# Editing a minibinder against a Bradyrhizobium CopG domain protein

The target is a ribbon-helix-helix CopG domain-containing protein from Bradyrhizobium. Its site combines a helix rich in charged residues with strands and loops that carry aromatic, aliphatic and polar side chains.

Target sequence: MDDPVNFEQLVQFRAPANLSEAIDTAAKQRCQSRSEFIRQTVIERLRKEGISLGAETQYALVSDGQLVQAPGCDPILTFKPDVEKRGEWVPIENVDSHPFDPAQHWRLKPEALRVDGARVVRVYPVVAKSQEHA

Starting minibinder, 91 residues: SAEEILRRLEAELYRDPDALDRAFRRLARSYRRRGDRRRERQVRRLRNYFFPQGEYGVPKEEVLAMLEENEEMARELLAEVERILREIRRQ

Structure prediction before any mutation:
Amino acid sequence: MDDPVNFEQLVQFRAPANLSEAIDTAAKQRCQSRSEFIRQTVIERLRKEGISLGAETQYALVSDGQLVQAPGCDPILTFKPDVEKRGEWVPIENVDSHPFDPAQHWRLKPEALRVDGARVVRVYPVVAKSQEHA
Amino acid sequence: SAEEILRRLEAELYRDPDALDRAFRRLARSYRRRGDRRRERQVRRLRNYFFPQGEYGVPKEEVLAMLEENEEMARELLAEVERILREIRRQ
């Protein structure tokens, strides 16, 4: 389980106005601040390049027992902010629907995030491979 | 549209994940043999979206953007996947 992270380092860049506006639009669509969106976008690109940042728990924003997000968007942050007024950033628990053995099963694209009491759950359907595949 | 392409592939995923995985792998190998790295990469990204290997997989938004970038190529990819699925089902 990862501890909350203080954002100790400052990373700056200049951007054309149209890029800045596009970033704001994209962040709002995901219910994220500009900084949250930029950080998460960079993290996702680093992950795609095979660069690990260590423990990679993701968090969803919950208020009044409900996810705070636009429909169909994952409001996911890898680094939990140390201060938040919009609700509570709750760690996402990734769960397979059944025990997963990659030799015998497929893990399929996940279901939509679900609030389950005090937890947020992302369920990956696990189904048996045919004997032809195994 | 890109959304329709994904919806059709998702239906195939739930119908027969074994067949869909075989179709993706066969198509990726075909593009690799032809030296078409771009199309090979696109097929591999689609496979990773439907069959996540790691903690998160490829986000839906990235897949939609990929398909929208070149809709003709996306339709050709879908047609090739569907052709391979028909071949698999005839056996």

All structures and binding outcomes here are computed, not measured. Each mutant is made from, and compared with, the template: the best design so far. Target residues are marked as such; all other residues, and all edits, belong to the binder.

## The patch from target Trp106 to Lys109

Do p.Glu10Phe, p.Asp21Arg and p.Arg22Pro together affect binding?

Result: They seem to: predicted binding weakens sharply. In the template, Glu10 forms a salt bridge with target Lys109 and Asp21 rests against target Trp106. The mutant cannot be placed reliably on the target. Losing the bridge or putting proline into helix 2 could be responsible, but neither is tested alone.

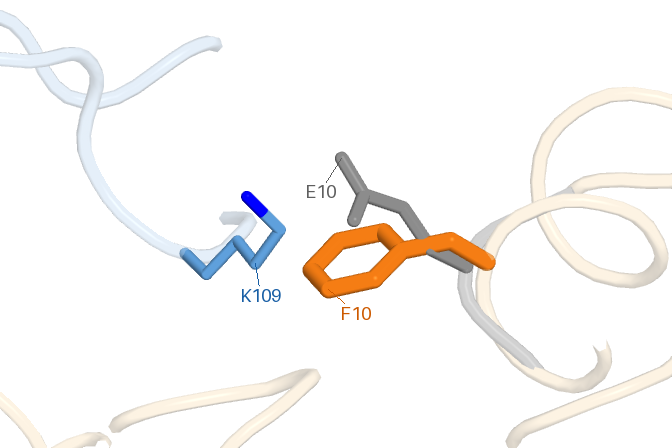
Here p.Glu10Phe is overlaid on the template's pose beside target Lys109, with the old side chain gray, the new one orange and the target residue blue. Each close-up shows one of several predicted models, with close polar atoms joined by dashes; some don't hold up in repeat predictions, and the text doesn't count them.

What does p.Phe50Tyr do to binding?

Result: Nothing notable; predicted binding holds steady, and the template stays. Either ring lies against target Lys109, and the backbone hydrogen bond to that residue persists, so the added hydroxyl seems to offer little.

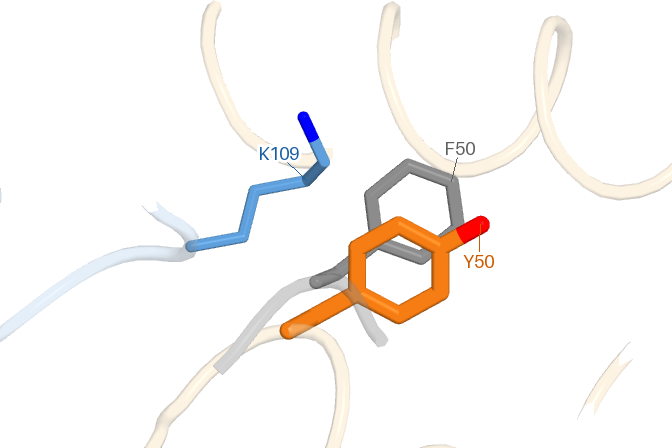
The edit p.Phe50Tyr is shown with target Lys109.

Is the combination of p.Tyr14Ile, p.Asp21Asn and p.Pro52Met worth making?

Result: Probably not; binding is predicted to fall steeply. In the template, Tyr14 touches target Leu108, Asp21 meets target Trp106, and Pro52 nestles against target Leu108, Lys109 and Tyr124. No dependable bound arrangement emerges for the mutant. Removing proline may loosen the binder's loop, though any of the edits could contribute.

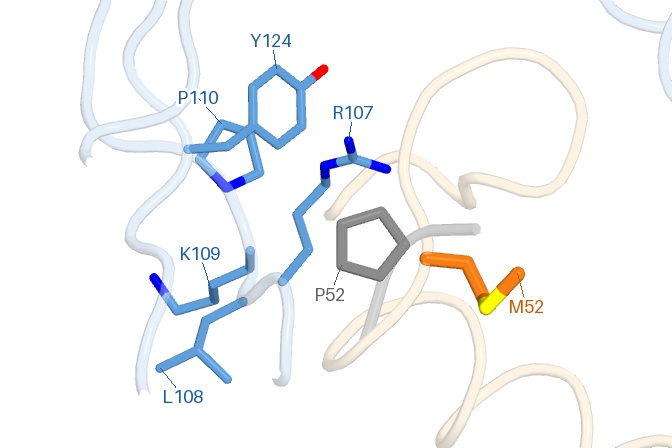
The edit p.Pro52Met is overlaid on the template's pose among target Arg107, Leu108, Lys109, Pro110 and Tyr124.

## The target's charged helix and the binder's loop

With p.Asp21Met, p.Arg45Tyr and p.Phe50Leu, does the binder hold more tightly or more loosely?

Result: Much more tightly, by prediction, and this mutant becomes the template. Arg45, in helix 3, sits near the like charge of target Lys48, whereas Tyr45 lies against target Arg47 and Lys48. Met21 offers target Trp106 a nonpolar neighbour in place of an acid. Leu50 gives up packing against target Lys109 but keeps the backbone hydrogen bond. Less repulsion and better hydrophobic contact plausibly help, although the credit cannot be divided.

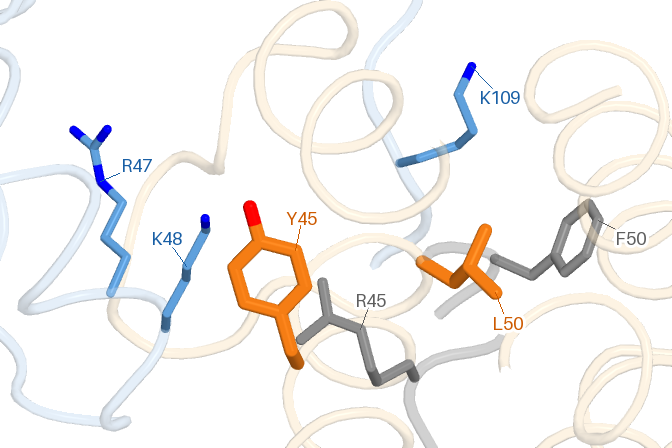
The edits p.Phe50Leu and p.Arg45Tyr appear with target Arg47, Lys48 and Lys109.

Is it correct to say that p.Val58Ile outperforms the template?

Result: Yes; predicted binding improves, and the edit is carried forward. In the loop, Val58 only grazes target Arg47, while Ile58 settles against it. The extra carbon probably helps it reach the arginine's aliphatic stem.

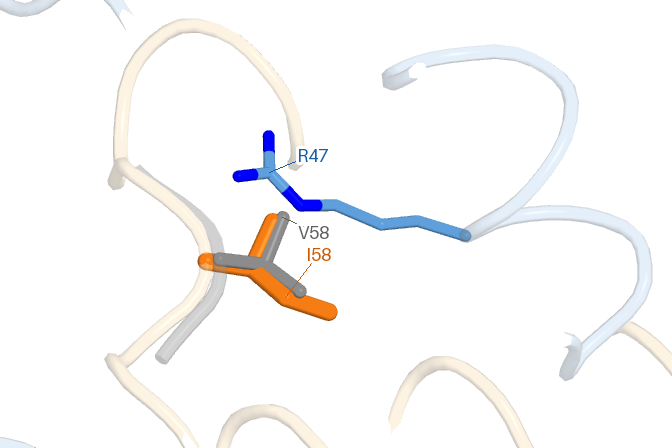
The edit p.Val58Ile is shown beside target Arg47.

If you try p.Arg44Tyr, p.Phe51Tyr and p.Glu61Lys, what should you anticipate?

Result: A decline in predicted binding. Position 44 has no lasting target contact either way, and Tyr51 meets target Trp106 and Leu108 as Phe51 does. Position 61 trades contact with target Pro75 for a salt bridge to target Asp74. These contacts do not explain the decline.

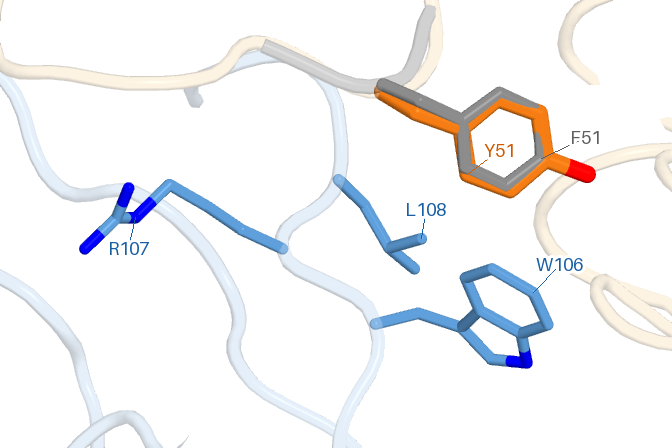
The edit p.Phe51Tyr appears with target Trp106, Arg107 and Leu108.

## Binder helices 2 and 4, and the loop

Does p.Asp18Ala affect binding?

Result: It doesn't appear to in the prediction, and the template keeps Asp18. Alanine loses the hydrogen bonds from this helix 2 position to target Trp106 and Ser130 but still touches the tryptophan. Removing a negative charge near target Glu132 may offset the loss.

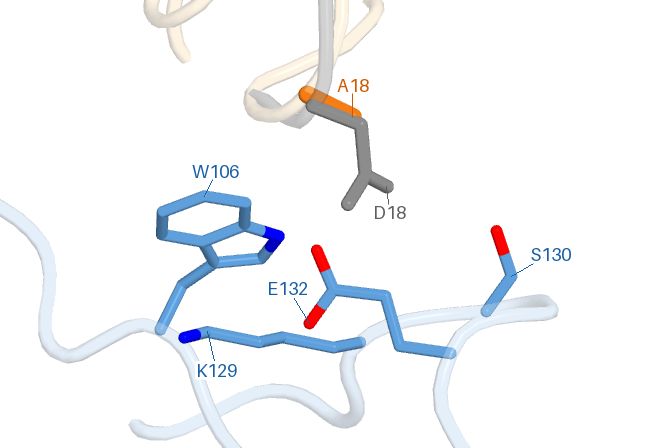
The edit p.Asp18Ala is shown with target Trp106, Lys129, Ser130 and Glu132.

What do p.Leu50Tyr, p.Phe51Met and p.Glu62Leu do to binding?

Result: They greatly weaken predicted binding. Positions 50 and 51 keep their partners, but the binder shifts. In helix 4, Leu62 can only rest against target Arg47, where Glu62 forms a salt bridge. That lost pairing is one possible cause, the missing ring at position 51 another.

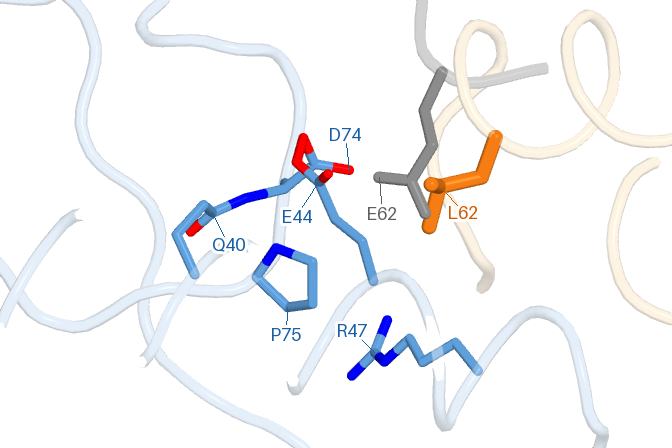
The edit p.Glu62Leu appears among target Gln40, Glu44, Arg47, Asp74 and Pro75.

Is p.Glu69Ile worth making?

Result: Probably not; a large drop in binding is predicted. Glu69 pairs with target Lys48, whereas Ile69 finds no stable partner. Contacts from Tyr45, Pro59 and Glu61 also disappear, suggesting that this helix 4 salt bridge steadies a wider area.

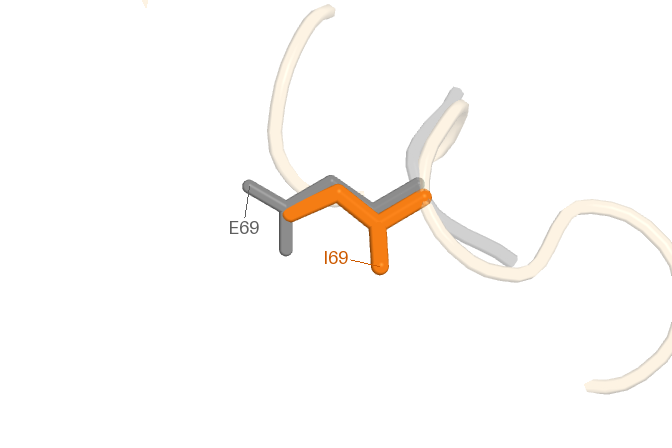
The edit p.Glu69Ile is shown with the template overlaid on the mutant's pose and no target residue near enough to draw.

With p.Met21Ile, p.Gly54Gln and p.Glu62Arg, does the binder hold more tightly or more loosely?

Result: Far more loosely, as modelled. Ile21 still meets target Trp106, and position 54 still only brushes target Arg107. Arg62 loses the salt bridge to target Arg47, and the binder moves. Reversing the charge beside that arginine is a likely contributor, though it is not isolated.

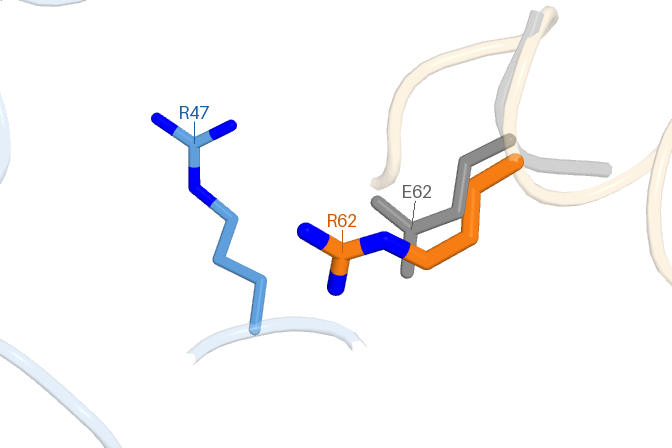
The edit p.Glu62Arg appears near target Arg47, with the template overlaid on the mutant's pose.

Does the mutant with p.Leu50Tyr, p.Phe51Thr and p.Glu55Thr outperform the template?

Result: No; it is predicted to underperform by a wide margin. Tyr50 adds packing against target Lys109, and the Thr55 backbone gains a hydrogen bond to target Asn94. However, the small Thr51 scarcely reaches target Trp106 and Leu108, and losing phenylalanine's hydrophobic contact there may outweigh those gains.

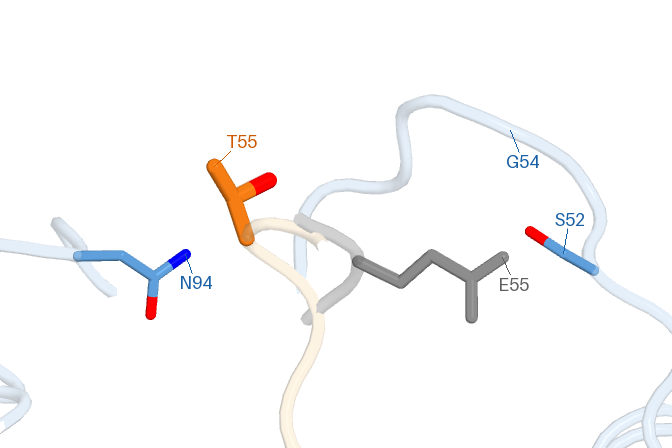
The edit p.Glu55Thr is shown with target Ser52, Gly54 and Asn94.

If you try p.Arg22Leu, what should you anticipate?

Result: Essentially no change in predicted binding, so the template stays. Arg22, in helix 2, forms a salt bridge with target Glu132, while Leu22 makes no lasting contact. This bridge seems dispensable, perhaps because water satisfies the charges nearly as well.

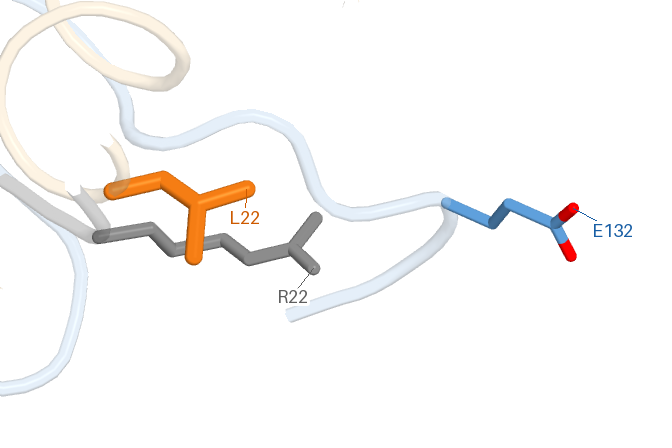
The edit p.Arg22Leu appears beside target Glu132.

## Binder helix 3 and the start of the loop

Do p.Arg44Ala, p.Phe51Lys and p.Gln53Gly affect binding?

Result: They seem to: computed binding weakens greatly. In the template, Phe51 lies against target Trp106 and Leu108, the Gln53 backbone bonds to target Arg107, and Arg44 has no regular target partner. The mutant's placement is too uncertain to read contacts from. A charge on the hydrophobic patch, or a loop loosened by glycine, could explain the drop.

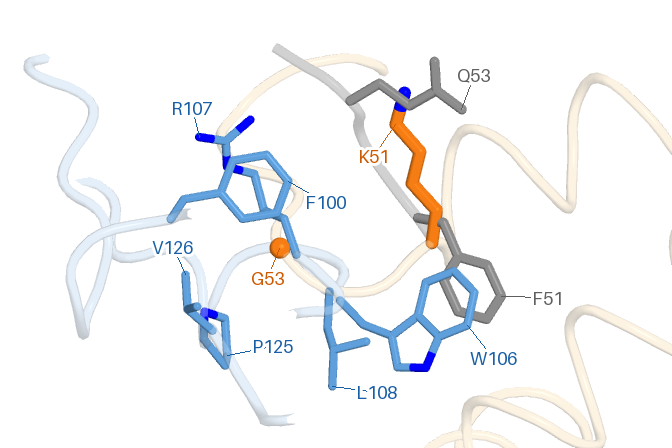
The edits p.Phe51Lys and p.Gln53Gly are overlaid on the template's pose near target Phe100, Trp106, Arg107 and Leu108.

What does p.Tyr49Glu do to binding?

Result: It weakens predicted binding severely. Like tyrosine, Glu49 touches target Lys109, but it forms no salt bridge despite the opposite charge. Tyr45 also loses target Arg47, and Gly57 its hydrogen bond to target Gln58. The broad ring may support the lysine's carbon chain, and seat helix 3, better than an acid can.

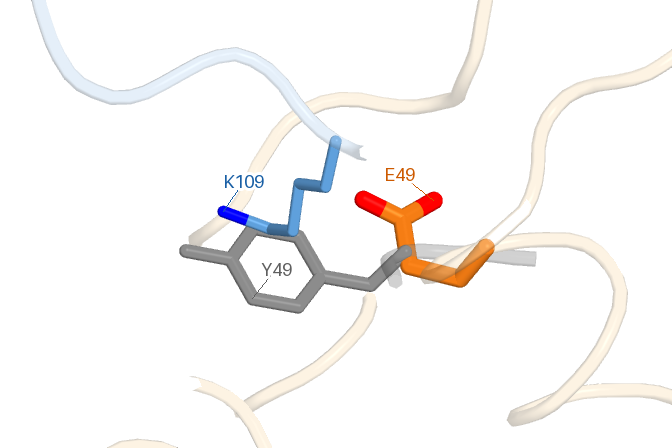
The edit p.Tyr49Glu is shown with target Lys109.

Is p.Leu50Lys worth making?

Result: Probably not; binding is expected to fall sharply. The backbone hydrogen bond to target Lys109 vanishes and the binder shifts. Phenylalanine, tyrosine and leucine all preserve that bond, so a positive charge near the target lysine may be what disturbs it.

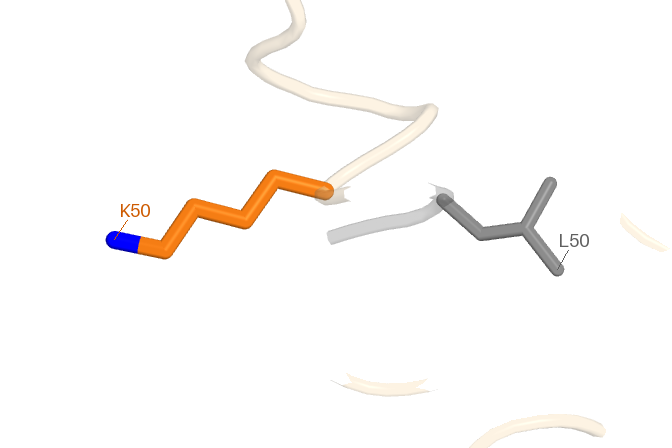
The edit p.Leu50Lys appears with the template overlaid on the mutant's pose and no target residue within drawing range.

With p.Arg41Tyr, does the binder hold more tightly or more loosely?

Result: Much more loosely, according to the prediction. Arg41 forms a salt bridge with target Glu49, whereas Tyr41 merely skims target Lys48. A neutral ring apparently cannot replace this charge pair.

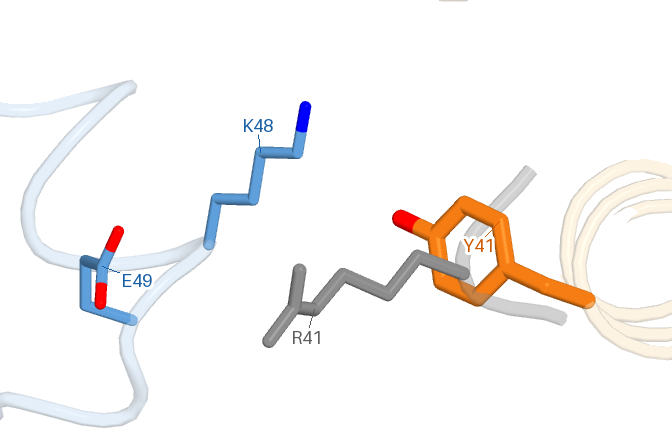
The edit p.Arg41Tyr is shown with target Lys48 and Glu49.

## The whole interface

The best design carries p.Asp21Met, p.Arg45Tyr, p.Phe50Leu and p.Val58Ile. It is predicted to bind far better than the starting design, and its interface is modelled with confidence.

Final sequence: SAEEILRRLEAELYRDPDALMRAFRRLARSYRRRGDRRRERQVRYLRNYLFPQGEYGIPKEEVLAMLEENEEMARELLAEVERILREIRRQ

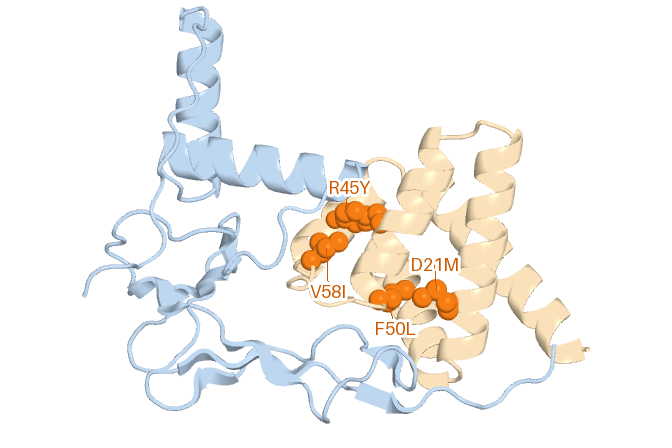
The final complex is shown with the target pale blue, the binder pale orange and the side chains that differ from the start as orange spheres.

Along the target's helix, the predictions favor complementary charges: Arg41 for target Glu49, Glu69 for target Lys48 and, less certainly, Glu62 for target Arg47. They also favor uncharged bulk against the basic side chains there, from Ile58 and probably Tyr45.

On the patch formed by target Trp106, Leu108 and Lys109, they favor tyrosine at position 49 and a large, uncharged residue at 50 that preserves the backbone hydrogen bond. Met21, Phe51 and Pro52 also appear to suit it, though that evidence comes only from combined edits.

The predictions argue against removing the charge pairs to the target's helix, placing an acid at 49 or lysine at 50, and, more tentatively, replacing Phe51. Positions 18 and 22 each tolerate losing their polar contacts, so the value of a hydrogen bond or salt bridge seems to depend on where it sits.